The target is an Rrf2 family transcriptional regulator from a Bacillota bacterium.

Target sequence: MAITKKAEYAVLILMDLVLQLGDEFSTAQEIAERQRIPQTFTPQIIAILTRAGWIEGVRGPGGGVRPVVDLSSLSVLDVIETVDGPVVITRCLTEEAQMTCENRGQCPLCKLWAEAQEAMLKVLREATIGKLAEEKQRLMLAKTGT

Starting minibinder: PSRYERIARAFEEFLEEHGDAGLNDYELMLAFIGMYNDDEEDISDEEFEEYMRVAEEVMRRRQ

The two are predicted to dock like this:
Amino acid sequence: MAITKKAEYAVLILMDLVLQLGDEFSTAQEIAERQRIPQTFTPQIIAILTRAGWIEGVRGPGGGVRPVVDLSSLSVLDVIETVDGPVVITRCLTEEAQMTCENRGQCPLCKLWAEAQEAMLKVLREATIGKLAEEKQRLMLAKTGT
Amino acid sequence: PSRYERIARAFEEFLEEHGDAGLNDYELMLAFIGMYNDDEEDISDEEFEEYMRVAEEVMRRRQ
């Protein structure tokens, strides 16, 4: 399957930043601790997200990263594609494979895979970072609530 | 080019693209190692230390 740990952690980082109400900076270490992401993995993802133009960083004491756009409106699909590139469930669905496949037009699996892929993309496109942040808060309150 | 020179050049290119990400020097070196080795594969402790040592020397030269 096409979704990497890198993409998963990117979604968690953005969700974490939405949860940090206000204009405060979060360090890579703080984000990794809150979301239980490997410390060695988080800086690389922060670099990707900053290059995407979604967060900004400040070095030094009191620094870290914070959002520069409305992260709540980003879809999970947007994040995955920024980190991993186009999402495909099988290599047959890549643009290159479809242009070079010797079984094109004679393979019943192409339609099947395309339909499965579109169903997956629909789910990911409709999921937003904001909805995930709301669900995280709901789950946390249920665990510690009455 | 030597293994050292290949790693050093790669880190210099990484810094040109990512040096303004709000990461401290240690974090930039970690991000480089992760991107250079593709995080889907494990590297040995010896490889990690080698990459860190090269990256630290490049950082020192840039000061």

None of these binders has been made or tested, so every structure and every effect on binding is a prediction.

Step 1. The binder's L23 sits in a loop, packing against the target's P43 and I46 while its backbone hydrogen bonds to target R59. Does the mutation L23→I make this a better binder?

Prediction: No, a worse one. The variant has no reliable pose, so its contacts are uncertain. Isoleucine is as hydrophobic as leucine but branches closer to the backbone, which suggests that shape matters here. We keep the starting design.

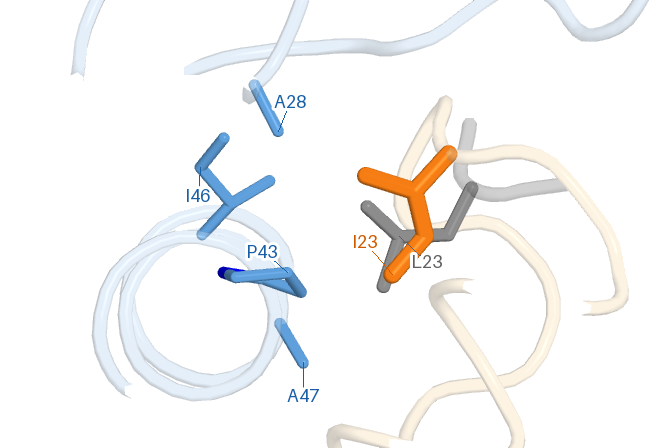
L23→I beside target A28, P43, I46 and A47, with the old side chain in gray, the new one in orange and the target's residues in blue. Throughout, dashed lines are the polar contacts of just the one model drawn; the discussion ignores those that don't recur across predictions.

Step 2. A31, in the binder's second helix, rests against the target's P43 and Q44. Is A31→Y a gain, a loss or a wash?

Prediction: A loss, with no trustworthy placement on the target. Alanine lets two helices approach closely, and there is probably no room between them for a tyrosine ring. A31 stays.

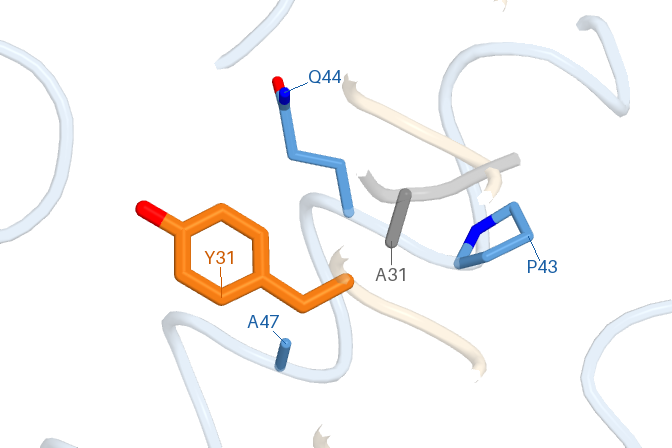
A31→Y with target P43, Q44 and A47.

Step 3. The binder's loop residue N24 only grazes the target's R59. What does N24→D do to the bound state?

Prediction: Its stability is about the same, though the variant's pose is uncertain. An aspartate could in principle pair with the arginine, but no benefit shows up. The binder's D25 already forms a salt bridge with R59, so another acid may add little. We keep N24.

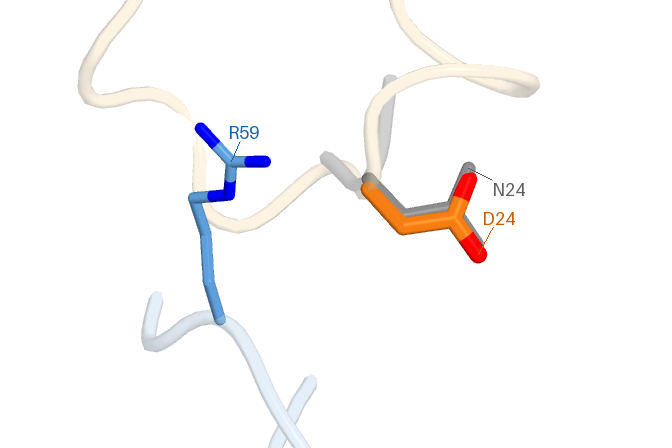
N24→D with target R59.

Step 4. E40 lies in the loop after the binder's second helix and makes no lasting contact with the target. Suppose a colleague thinks E40→D binds more poorly than the best design so far. Does it?

Prediction: No, binding is comparable. D40 also stays clear of the target, and elsewhere the binder's A21 loses its packing on target A47 at no evident cost. Shortening an acid that touches nothing seems to matter little, and we leave the mutation behind.

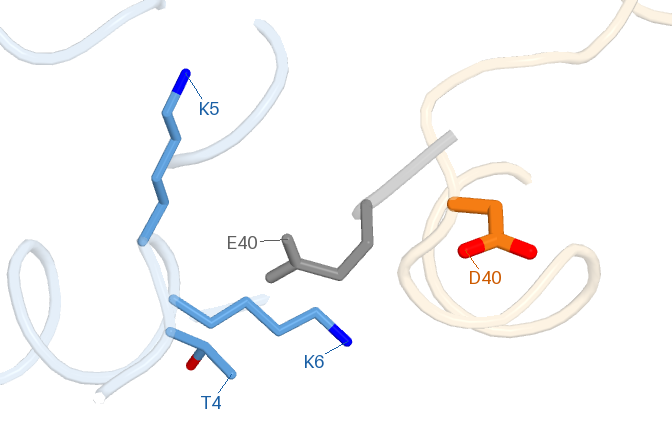
E40→D with target T4, K5 and K6.

Step 5. In the same loop, the binder's D39 packs against the target's F41. Does D39→E improve or worsen binding?

Prediction: Neither; it looks neutral. The longer glutamate packs against target K6 instead of F41, apparently trading one contact for another of similar worth. The starting design is still the best design so far.

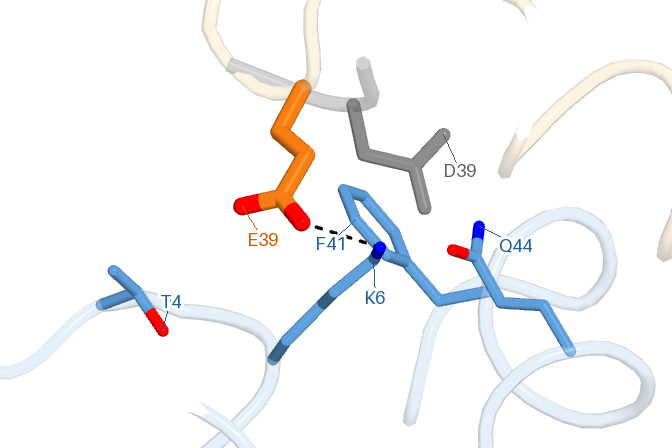
D39→E with target T4, K6, F41 and Q44.

Step 6. A21, in the loop between the binder's first two helices, lies against the target's A47 and T50. Does A21→Q give us a better binder?

Prediction: No, a worse one, and its position on the target is unclear. Both target residues offer methyl groups to pack against, so a polar amide may be a poor partner for this patch. We drop the mutation.

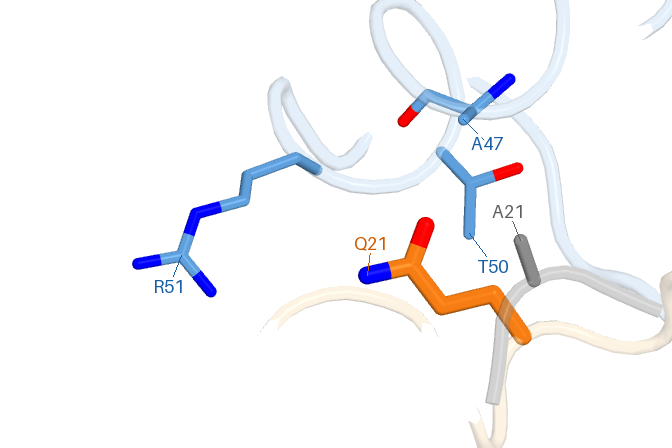
A21→Q near target A47, T50 and R51, with the variant laid onto the earlier design's pose.

Step 7. Back to the binder's E40, which has no stable partner on the target. Is reversing its charge with E40→K a gain, a loss or a wash?

Prediction: A wash. Lysine finds no lasting contact either. With glutamate, aspartate and lysine all faring alike, the sign of the charge seems unimportant here. We keep the starting design.

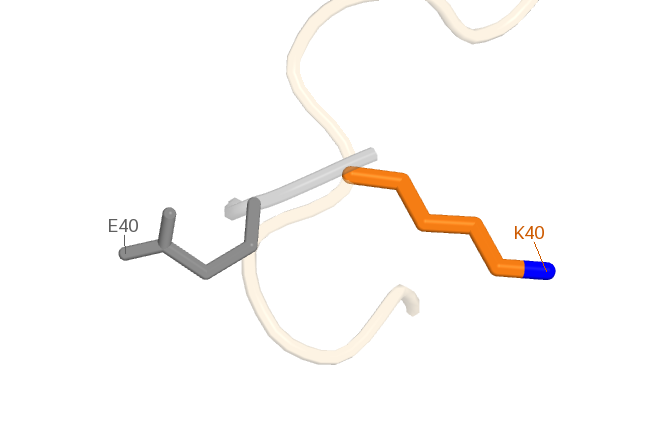
E40→K with the old binder laid onto the new pose and no target residue close enough to draw.

Step 8. The binder still has glutamate at position 40, with no consistent target contact. How does E40→I affect the bound state?

Prediction: It is stabilised. I40 just brushes the target's T40, while the binder's A21 stops packing on target A47. Those changes do not explain the gain, although a nonpolar side chain may let this acidic loop settle against the target more easily than a charged one does. E40→I joins the best design so far.

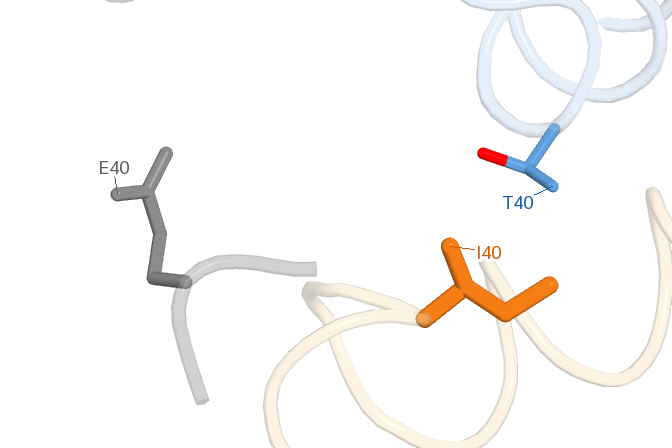
E40→I near target T40, with the old binder laid onto the new pose.

Step 9. In this updated design, M35 of the binder's second helix only skims the target's Q44, A47 and I48. Our colleague wonders whether M35→I binds more poorly than the best design so far. Does it?

Prediction: No, it binds more strongly. I35 packs against target Q44, a firmer contact than methionine was making. A compact, branched side chain has less freedom to lose on binding, and it plausibly sits better on the target helix. We carry M35→I forward alongside E40→I.

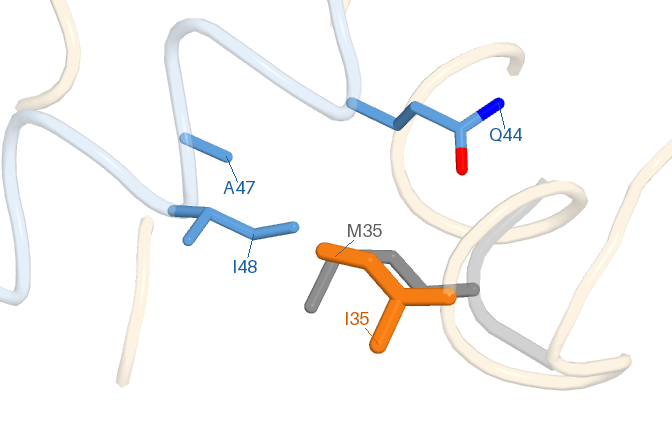
M35→I with target Q44, A47 and I48.

Step 10. The methyl group of the binder's A31 still meets the target's P43 and Q44. Does removing it with A31→G improve or worsen binding?

Prediction: It worsens it greatly, and no dependable pose emerges. Glycine offers no side chain to pack and tends to loosen a helix, and either effect could be responsible. Since tyrosine also loses here, the position appears to need something small that still fills the space. Alanine stays.

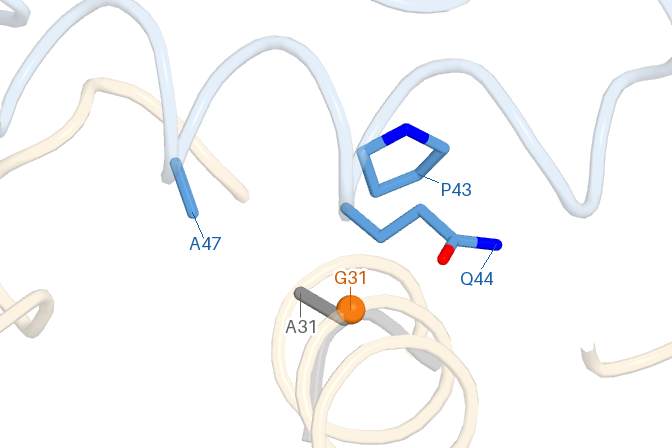
A31→G with target P43, Q44 and A47.

Step 11. L28, also in the binder's second helix, makes only glancing contact with the target's R59. Does L28→Y make a better binder?

Prediction: No, it is much the same. An aromatic ring can stack against arginine, but Y28 engages R59 as lightly as leucine does. The position is probably too peripheral for the ring to help, so we keep L28.

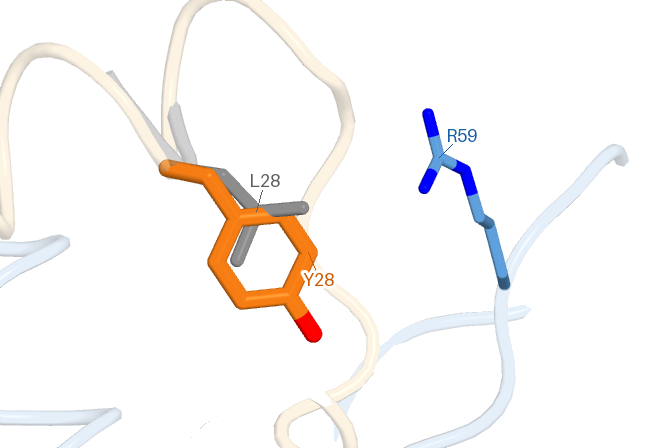
L28→Y with target R59.

Step 12. With I35 and I40 now in place, the binder's L23 still packs on target P43 and I46 and makes its backbone hydrogen bond to target R59. In this setting, is L23→I a gain, a loss or a wash?

Prediction: A large loss. This time the variant has a pose to inspect, and I23 keeps the same packing partners and the same hydrogen bond, so the contacts alone do not account for the drop. Branching next to the backbone may strain the loop or make the fit less snug. L23 stays.

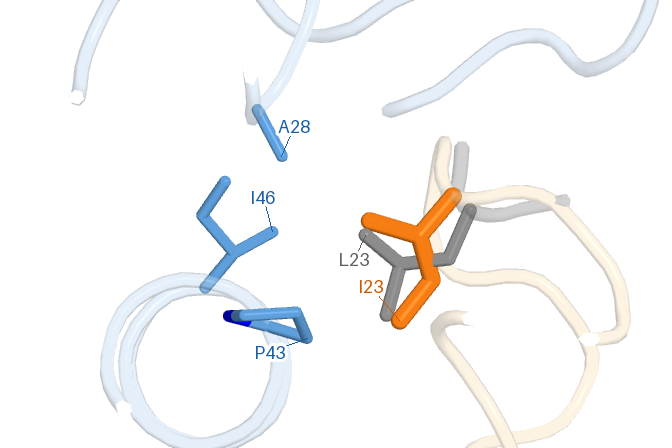
L23→I with target A28, P43 and I46.

Step 13. The binder's A21 now packs only against the target's T50. What does A21→L do to the bound state?

Prediction: It stabilises it. L21 reaches both A47 and T50 on the target. Next door, the binder's D20 begins packing on target G57 and V58 and hydrogen bonds to the backbone of target R59. In exchange, the binder's H18 loses its packing on target A47 and R51, and its A31 loses target Q44.

Leucine and glutamine are similar in size, yet leucine helps where glutamine hurt in an earlier design. That points to a preference for nonpolar bulk, though the new D20 contacts may contribute too. We carry A21→L forward.

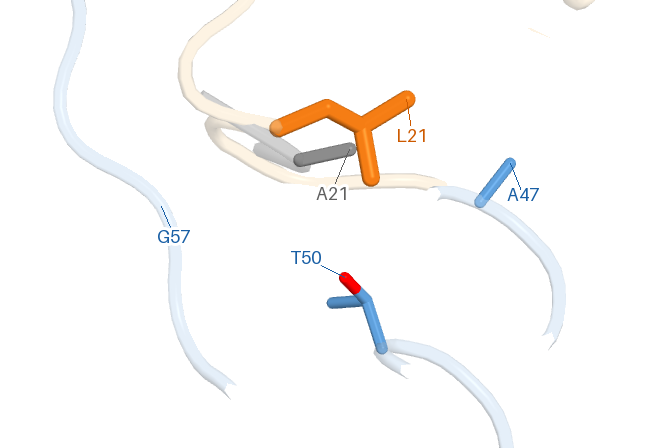
A21→L with target A47, T50 and G57.

Step 14. In the current pose, the binder's I35 rests only lightly on the target's Q44 and A47. If our colleague asks whether I35→V binds more poorly than the best design so far, what do we say?

Prediction: No, binding is comparable. V35 touches the same residues just as lightly, while the binder's I40 gains packing and a backbone hydrogen bond with target Q44. Valine shares isoleucine's compact branched shape, which may matter more here than the extra carbon. With no clear gain, we keep I35.

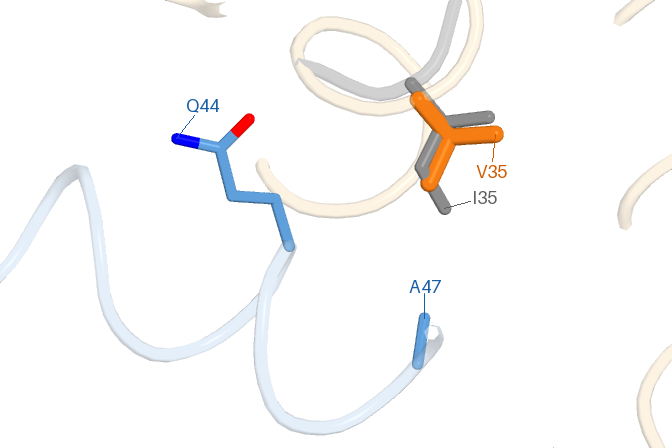
I35→V with target Q44 and A47.

Step 15. L30, in the binder's second helix, packs on the target's P43. Does L30→Q improve or worsen binding?

Prediction: It worsens it. Q30 still lies against P43, so the likely problem is the chemistry of the contact. Proline's ring is nonpolar and offers an amide no hydrogen bond to replace those it makes with water. We keep L30.

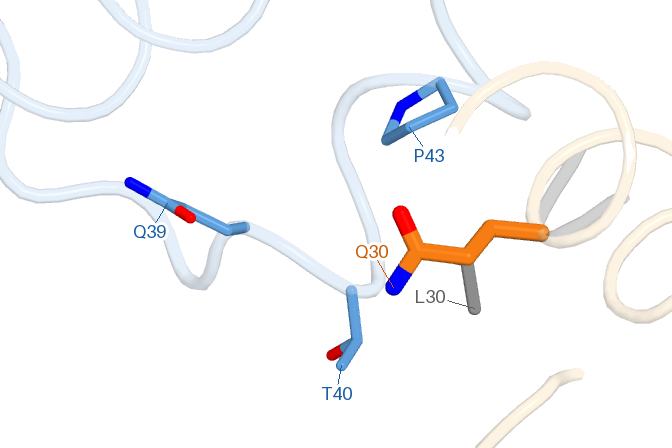
L30→Q with target Q39, T40 and P43.

Step 16. H18, in the binder's first helix, now makes only faint contact with the target's A47 and R51. Does H18→Y make this a better binder?

Prediction: Yes, it does. Y18 packs against both residues. Further along the binder, I35 now packs on target A47 and I48, and D39 hydrogen bonds to target Q44. The larger ring probably spans the gap that histidine leaves, and an aromatic face suits both alanine's methyl group and arginine's long side chain. H18→Y joins the best design so far.

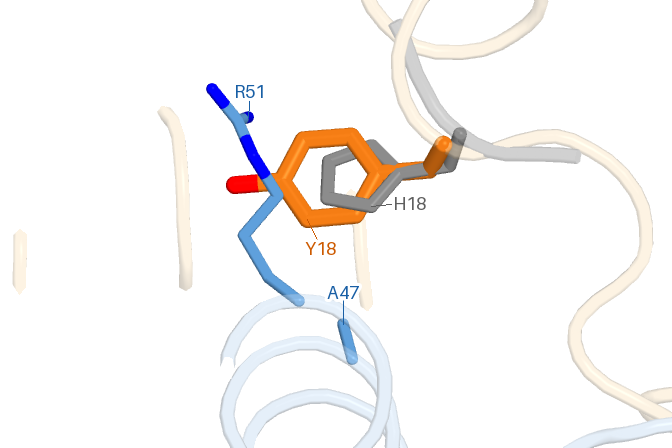
H18→Y with target A47 and R51.

Step 17. The binder's L23 continues to pack on target P43 and I46, with its backbone hydrogen bonded to target R59. Is L23→W a gain, a loss or a wash?

Prediction: A large loss, with no convincing bound pose. Tryptophan is probably too bulky for this spot. Since isoleucine also loses, being hydrophobic is evidently not enough, and leucine's particular size and shape seem to be what fits. We keep L23.

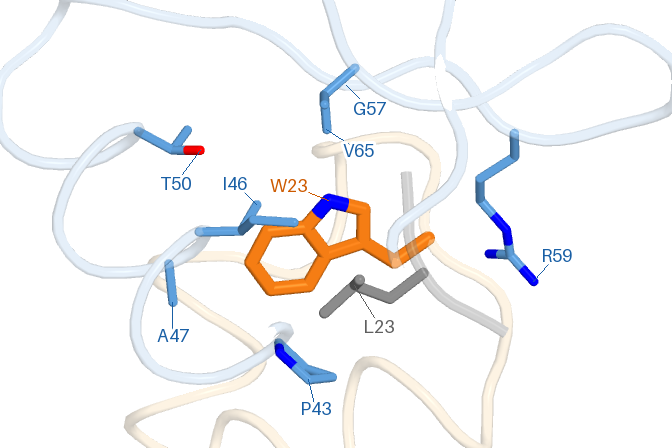
L23→W with target P43, I46, A47, T50, G57, R59 and V65.

The best design overall carries H18→Y + A21→L + M35→I + E40→I. It is predicted to bind far better than the starting design, and its modelled interface is a confident one.

Final sequence: PSRYERIARAFEEFLEEYGDLGLNDYELMLAFIGIYNDDIEDISDEEFEEYMRVAEEVMRRRQ

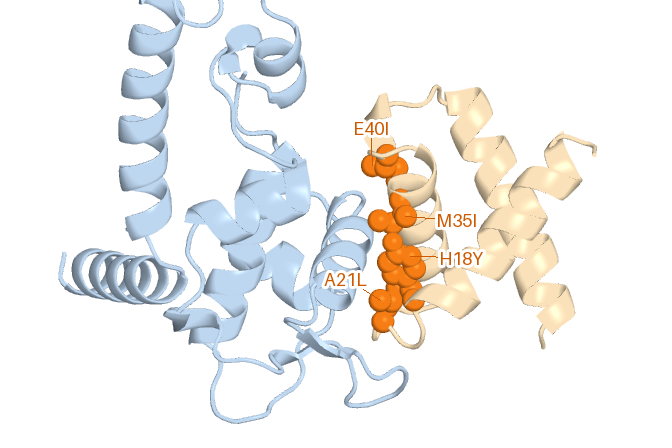
The final complex, with the target in pale blue, the binder in pale orange and the side chains that differ from the start as orange spheres.

So what does this target want? The predictions favor close nonpolar packing along its helix from P43 to R51. Around target P43 and I46, that means leucine at binder position 23, leucine at 30 and alanine at 31, with the binder's E27 also resting on P43. Around target A47, I48, T50 and R51, they favor an aromatic ring at binder position 18, leucine at 21 and a compact branched residue at 35, where isoleucine and valine do about equally well. At binder position 40, isoleucine fares better than the charged residues tried, and in the final model it packs on target Q44 and hydrogen bonds to it through its backbone.

Polar contacts frame this patch, although their individual worth is mostly untested. Target R59 forms a salt bridge with binder D25 and hydrogen bonds with binder D20 and L23, while target R51 pairs with binder E17. In the binder's acidic loop, D38 and D39 meet target K6, D39 hydrogen bonds to target Q44, and E41 packs on target F41.

The predictions argue against glutamine at binder positions 21 and 30, isoleucine or tryptophan at 23, and tyrosine or glycine at 31. They show little to gain from adding an acid at 24 or a ring at 28, lengthening the acid at 39, or swapping one charged residue for another at 40.